# Mutating a minibinder against a TfoX N-terminal domain-containing protein

A phenylalanine projects from a loop at the binding site of the target, a TfoX N-terminal domain-containing protein from Nitrososphaera sp. Methionines and other aromatic residues lie nearby. All structures and binding effects described here come from computation rather than measurement.

Target sequence: MEKEQELFASIVKKMSRHKGVKAGRMMSAPGITSGGKVFAFYWKKEMIFRLGKEFDAVAFGLKEWHLLNPFKERPPMAGWFCVPYSESRHWEELARRALKALRASGPSV

Starting minibinder, 65 residues: QPNLFDEIFPLARKELVDLEAQVKANGGSPNISRREARRLYRAFLRRFDQWGIEEDDFVRSVSPQ

Predicted complex (target, then binder):
């Protein structure tokens, strides 16, 4: 298993200690869910986090990142942040932030 | 270079298969009208909700301007 996948797997294990958090899928990519909703996933040596449109990656301290942009010549999906392995020291904290953001926007009433 | 959706949409329902075919035909730049993109999103609402993909973001990603 690649070192990137090993780190992702360890983060999934740690995140699964949170109530309702389980390994899951973003389409065919391995991911992490809370209440069945994806907040992070792994694709091609990166982790991709549902951090929301208000997240400031520069203020957080990321040196390398980009928005998820799945289609050529189309705008990116704002609020989804792709973070390469070169920034992987931040992956676990970003997963916690994405979970917090998902729970803050979760079911009301 | 292959995009994320080329690798994630392998055996979707018919509508997702049709989207995948359009992606391949356009070299990864879908040409789904906004009306059709909204219809597709709503047909798979539970999946898009689970995936955390909002309707307007999906429409912008698959529809020309």
């Amino acid at each position: 298993m690649e070192k990137e996948q090993e780190l992702f797997a360890s983060i999934v294990k740690k995140m699964s200690r949170h109530k309702g958090v389980k390994a899951g899928r973003m389409m065919s990519a391995p991911g992490i869910t809370s209440g069945g909703k994806v907040f992070a996933f792994y694709w091609k040596k990166e982790m991709i986090f549902r951090l929301g449109k208000e997240f400031d990656a520069v203020a957080f301290g990321l040196k390398e990142w980009h928005l998820l942009n799945p289609f050529k010549e189309r705008p990116p999906m704002a609020g989804w942040f792709c973070v390469p392995y070169s920034e992987s020291r931040h992956w676990e904290e970003l997963a916690r932030r994405a979970l917090k953001a998902l729970r803050a926007s979760g079911p009301s009433v | 270079q292959p995009n994320l959706f080329d690798e994630i949409f392998p055996l979707a329902r018919k509508e997702l298969v049709d989207l995948e075919a359009q992606v391949k035909a356009n070299g990864g730049s879908p040409n789904i009208s906004r009306r059709e993109a909204r219809r597709l999103y709503r047909a798979f609402l539970r999946r898009f909700d689970q995936w955390g993909i909002e309707e307007d973001d999906f429409v912008r990603s698959v529809s020309p301007q």

That phenylalanine is target F71. Each round mutates the binder, starting from the best design so far, and is judged against that design.

## Round 1: S61G

S61G brings a large predicted loss. Binder S61, in helix 5, rests against target F71, whereas the glycine variant has no reliably modelled position on the target. Glycine removes the side chain and tends to loosen helices, and either effect could be responsible.

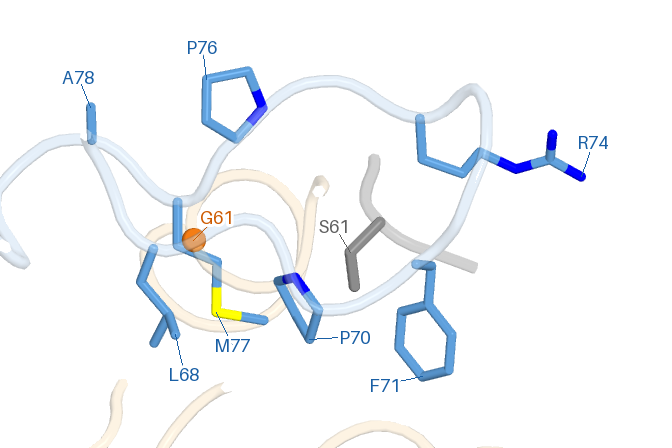
S61G overlaid on the earlier pose near target F71, R74 and M77, with the old side chain gray, the new one orange and target residues blue. In every panel, a dashed line is a polar contact in that particular model; the text counts only contacts that most of the models share.

## Round 2: D49E/Q50M

With D49E/Q50M, the modelled interaction gets much weaker. In helix 4, binder D49 forms a salt bridge with target K37, and binder Q50 makes a backbone-to-backbone hydrogen bond with target V38. The variant's placement is uncertain, and this round cannot separate the two mutations.

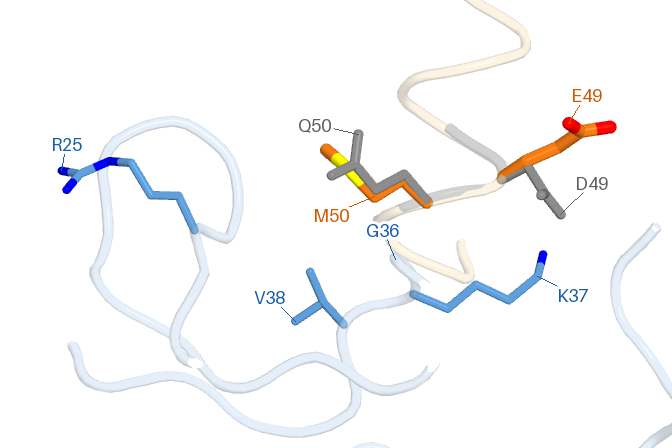
D49E/Q50M beside target K37 and V38.

## Round 3: E7L

E7L is predicted to destabilize the complex severely. Binder E7, in helix 1, lies against target W43 and hydrogen-bonds through its backbone to target S28. Leucine could in principle keep both contacts, so they do not readily explain why no dependable binding geometry emerges.

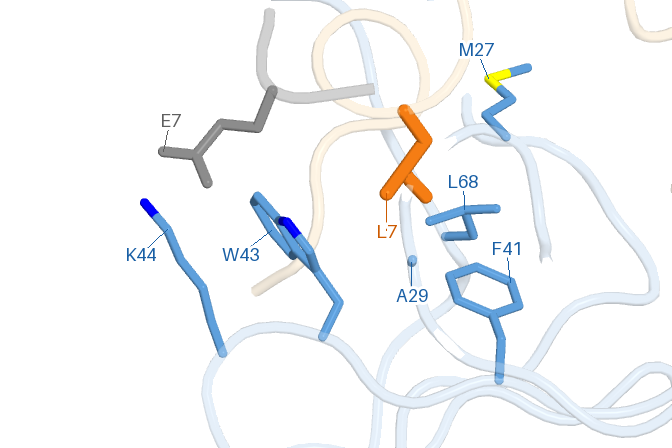
E7L overlaid on the earlier pose near target M27, F41 and W43.

## Round 4: N31D

The N31D variant is predicted to bind far more weakly. Binder N31 hydrogen-bonds from a loop to target R74. Aspartate might seem a natural partner for arginine, yet the complex is no longer modelled with confidence. Charge complementarity alone appears insufficient here.

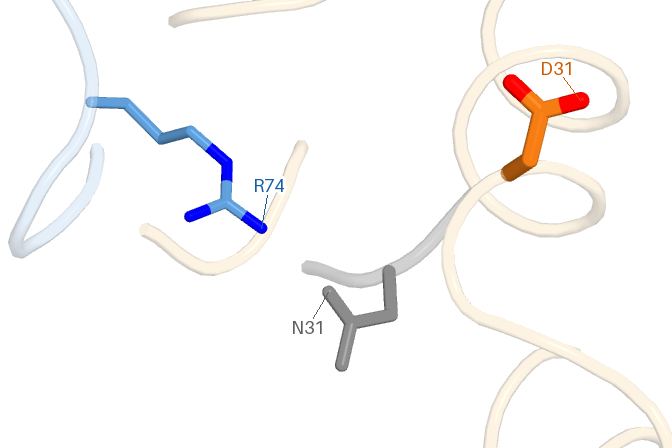
N31D overlaid on the earlier pose beside target R74.

## Round 5: P10A/Q50M

P10A/Q50M yields a predicted gain and becomes the best design so far. Binder P10, in helix 1, only grazes target S28, and A10 has no lasting contact. Binder M50 keeps the backbone hydrogen bond to target V38. Elsewhere, binder F9 gains contact with target F71, while binder L4 loses target L68.

Replacing proline may regularize helix 1, though neither mutation can be credited alone. Because M50 is tolerated here, suspicion for round 2 shifts toward D49E.

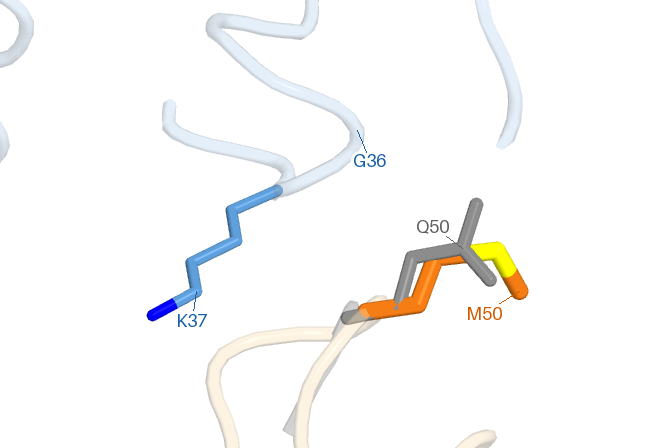
Q50M beside target G36 and K37.

## Round 6: F5R/N31A

F5R/N31A is expected to reduce affinity sharply, and the variant cannot be placed reliably. Binder F5 sits among target M27, P70, F71 and M77, while binder N31 now only brushes target R74. A charged arginine in that nonpolar cluster is the likelier cause, although N31A may contribute.

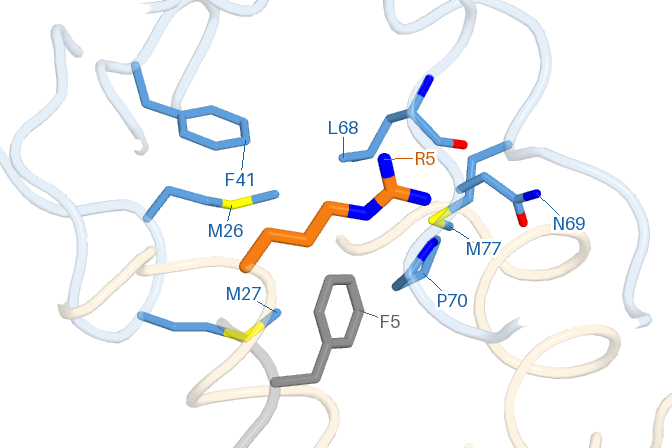
F5R overlaid on the earlier pose near target M27, P70 and M77.

## Round 7: P30D

For P30D, the predicted loss is large. Binder P30 sets its ring against target F71 and hydrogen-bonds through its backbone to target R74. Aspartate trades a rigid, nonpolar loop residue for a flexible, charged one, which may explain the poorly defined complex.

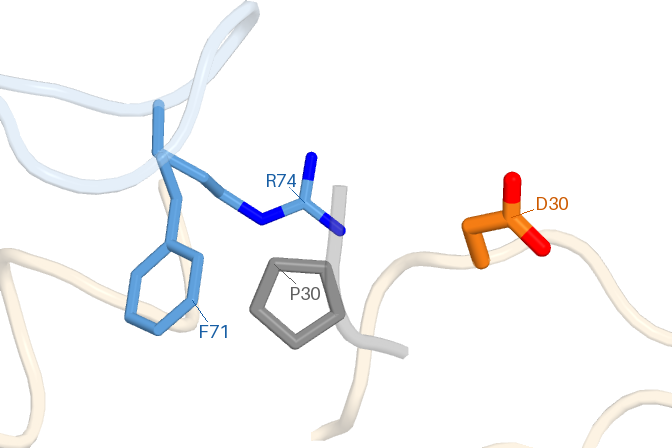
P30D overlaid on the earlier pose beside target F71 and R74.

## Round 8: I53V

I53V makes the modelled interaction much weaker. Binder I53 reaches from a loop to target M26 and M77. Valine is only one carbon smaller, yet no trustworthy arrangement remains, suggesting that these methionines need a closely fitting partner.

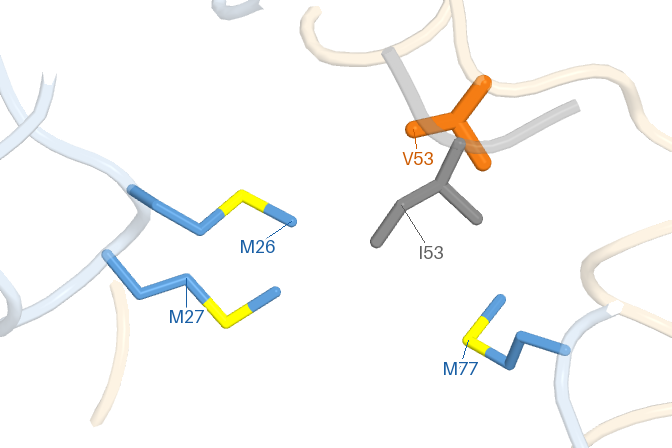
I53V overlaid on the earlier pose near target M26, M27 and M77.

## Round 9: Q1Y/I53V

Q1Y/I53V is also predicted to bind far more weakly. Binder Q1, at the N-terminus, has no persistent contact, and tyrosine there does not restore a credible complex. Shortening binder I53, the partner of target M26 and M77, is enough on its own to cause a predicted loss this large.

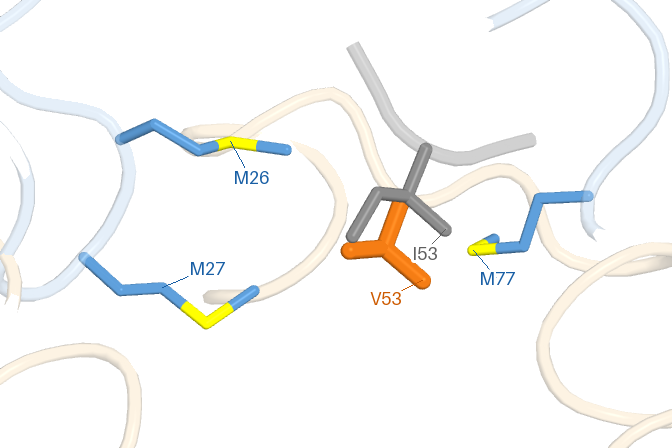
I53V, from the Q1Y/I53V variant, overlaid on the earlier pose near target M26 and M77.

## Round 10: I53L/F58H

I53L/F58H is predicted to destabilize the complex greatly, leaving its geometry unresolved. Leucine keeps the volume of binder I53 but branches differently, which may spoil the fit to target M26 and M77. Binder F58, in helix 5, only skims target M77, but a polar histidine could disturb the binder's own packing. Either mutation could be responsible.

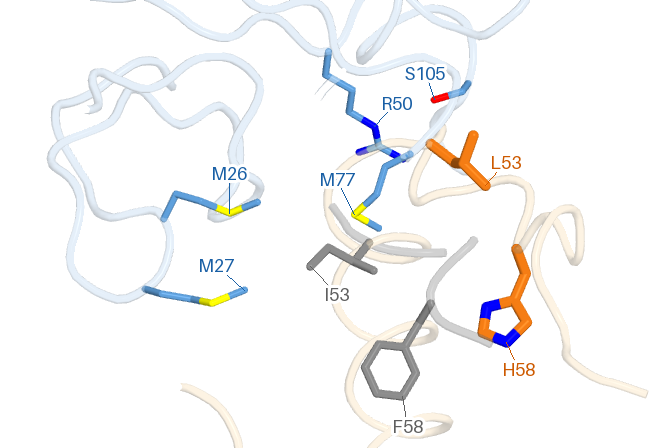
I53L/F58H overlaid on the earlier pose near target M26, R50 and M77.

## Round 11: N3A/P30R

A large predicted loss follows N3A/P30R, with no convincing placement on the target. Binder N3 makes only glancing contact with target W43 and P70, whereas binder P30 engages target F71 and R74. P30R is the stronger suspect, since it removes the ring and brings positive charge near target R74, but it is not tested alone.

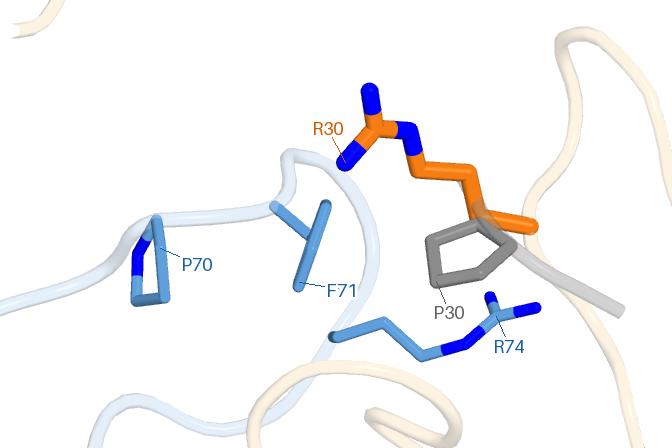
P30R overlaid on the earlier pose near target P70, F71 and R74.

## Round 12: P30F

P30F is expected to reduce affinity greatly. Phenylalanine could offer target F71 an aromatic partner, but the contacts of binder P30 with target F71 and R74 give way to an uncertain complex. Since acidic and aromatic replacements fare alike, proline's compact shape and backbone restraint probably matter more than hydrophobicity alone.

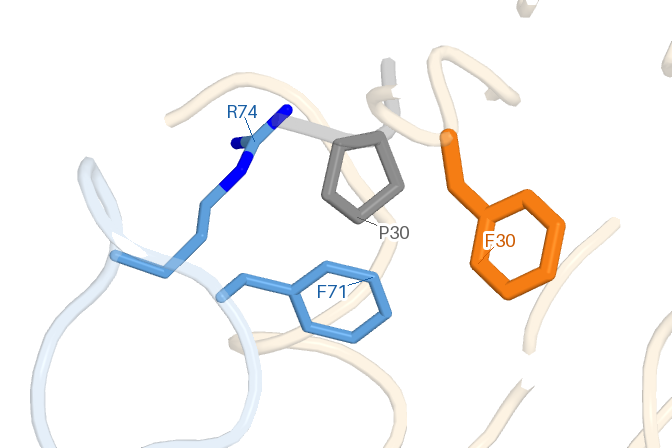
P30F beside target F71 and R74.

## Round 13: S29A

S29A is predicted to bind more tightly and is carried forward with P10A/Q50M. Binder S29 hydrogen-bonds to the backbone of target K72, whereas A29 nestles against target F71 and R74. A small nonpolar group apparently suits this loop position better than a hydroxyl.

Other contacts shift too. Binder P2 and N3 gain hydrogen bonds to target K44 and P70, respectively, and binder L4 meets target M27. Binder D57 loses a salt bridge with target K53, and binder V62 leaves target F71.

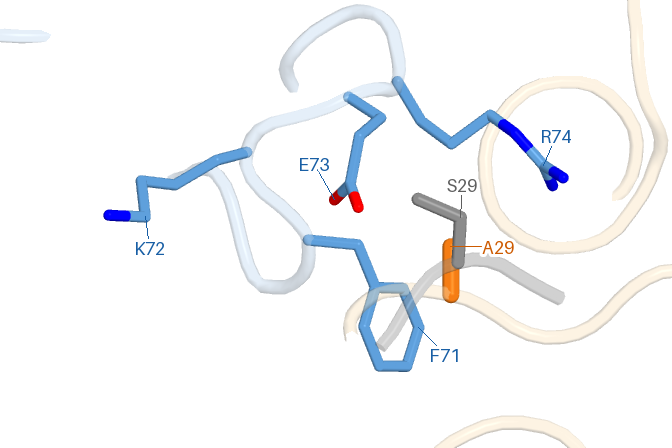
S29A beside target F71, K72, E73 and R74.

## Round 14: G27Y/R60I

The modelled interaction gets far weaker with G27Y/R60I, and the binder's position becomes unclear. Binder G27 lightly touches target E73, and binder R60, in helix 5, leans on target P75. Tyrosine may strain a loop shaped around glycine, while isoleucine lacks arginine's reach. The two effects cannot be separated.

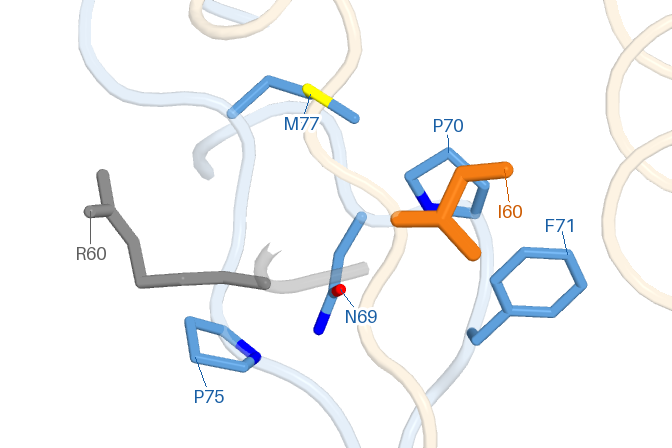
R60I overlaid on the earlier pose near target F71, P75 and M77.

## Round 15: I32M/R47K

I32M/R47K produces a large predicted loss. Neither binder I32, in a loop, nor binder R47, in helix 4, holds a lasting contact with the target. The contacts therefore do not explain the unreliable complex, though an effect on the binder's fold is possible.

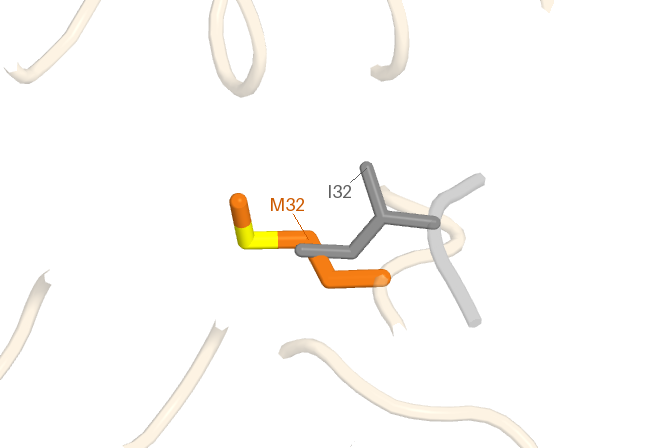
I32M, with no target residue close enough to be drawn.

## Round 16: D49E

D49E alone is predicted to destabilize the complex markedly. Binder D49 pairs with target K37, while the glutamate variant finds no well-supported placement. The charge is unchanged, so the extra length probably disturbs the local geometry. This supports the reading that D49E accounts for round 2.

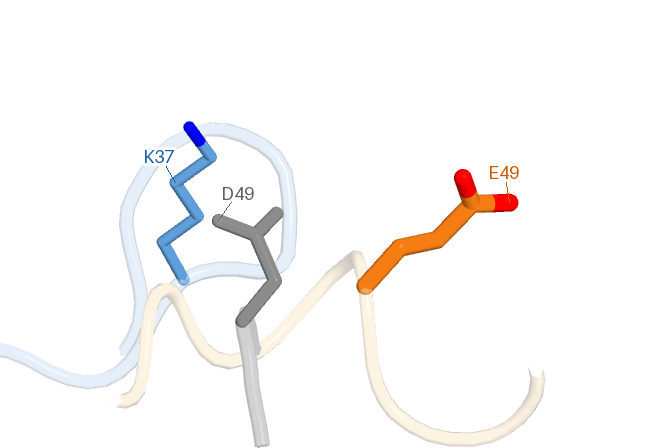
D49E overlaid on the earlier pose beside target K37.

## Round 17: P2E/R13K

P2E/R13K is expected to reduce affinity substantially. Binder E2 retains the backbone hydrogen bond that P2 makes to target K44, and binder position 13, in helix 1, has no steady partner with either side chain. Binder V23 loses its contact with target F71, a modest change that only partly explains the result.

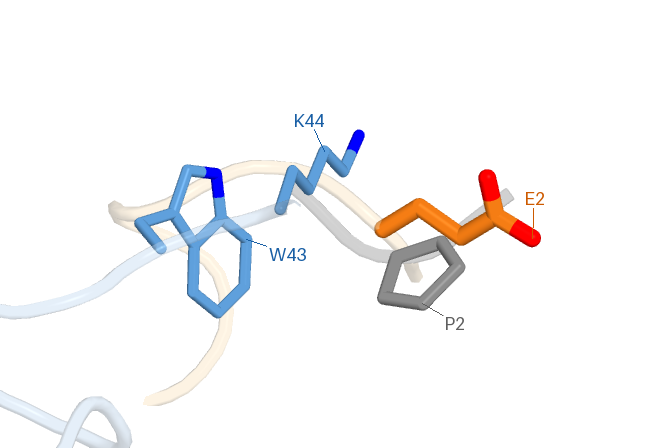
P2E, from the P2E/R13K variant, beside target W43 and K44.

## Round 18: P2E/E54D

P2E/E54D is predicted to bind more weakly. Binder E2 again keeps the backbone bond to target K44, and binder D54 adds a loop salt bridge to target K53 that E54 lacks. These contacts do not explain the decline. P2E is shared with round 17, hinting that proline's rigidity helps, but it is never isolated.

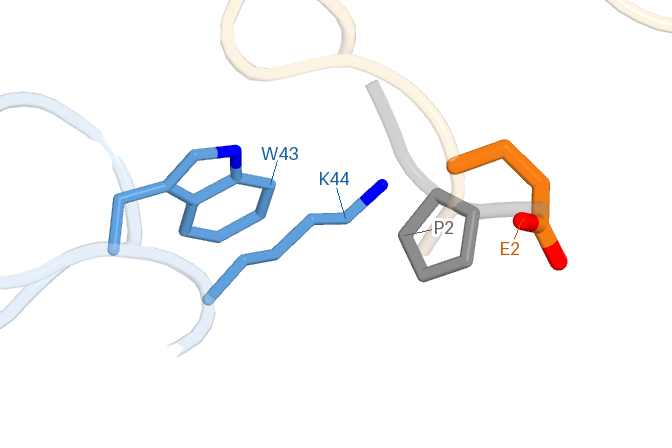
P2E, from the P2E/E54D variant, beside target W43 and K44.

## The resulting design

The best design overall is P10A/S29A/Q50M, from round 13. It is predicted to bind far more tightly than the starting design, with a confidently modelled interface.

Final sequence: QPNLFDEIFALARKELVDLEAQVKANGGAPNISRREARRLYRAFLRRFDMWGIEEDDFVRSVSPQ

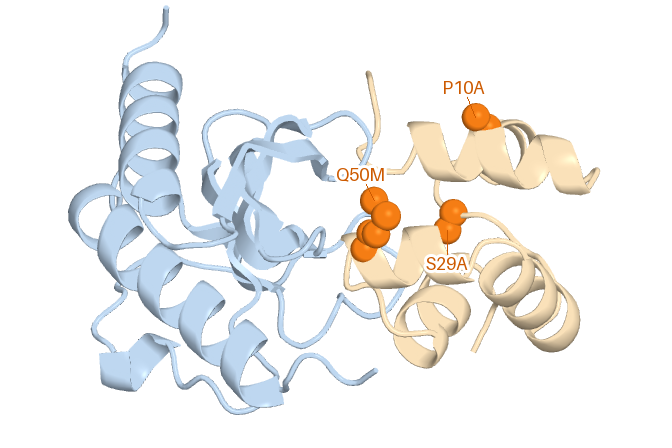
The whole final complex, with the target pale blue, the binder pale orange and side chains that differ from the start as orange spheres.

## What the target wants from a binder

The predictions favor nonpolar cover for target F71, supplied by binder F5, F9, V23, A29 and P30. Position 29 does better with alanine than serine, and position 30 prefers proline to both replacements tested alone. Target M26, M27 and M77 are met by hydrophobic binder residues L4, F5, I8, W51 and I53, with isoleucine favored over valine at 53. Binder L4 also covers target F41 and W43.

Polar contacts complete the modelled interface. Target K37 prefers aspartate to glutamate at binder position 49. The backbones of binder M50 and G52 bond to target V38 and W80, respectively, and those of binder P30 and residues 61 to 63 bond to target R74.

The predictions argue against glycine at binder position 61, leucine at 7, aspartate at 31 and, less certainly, arginine at 5. They also caution against assuming that a conservative mutation is harmless or that a new salt bridge ensures a gain.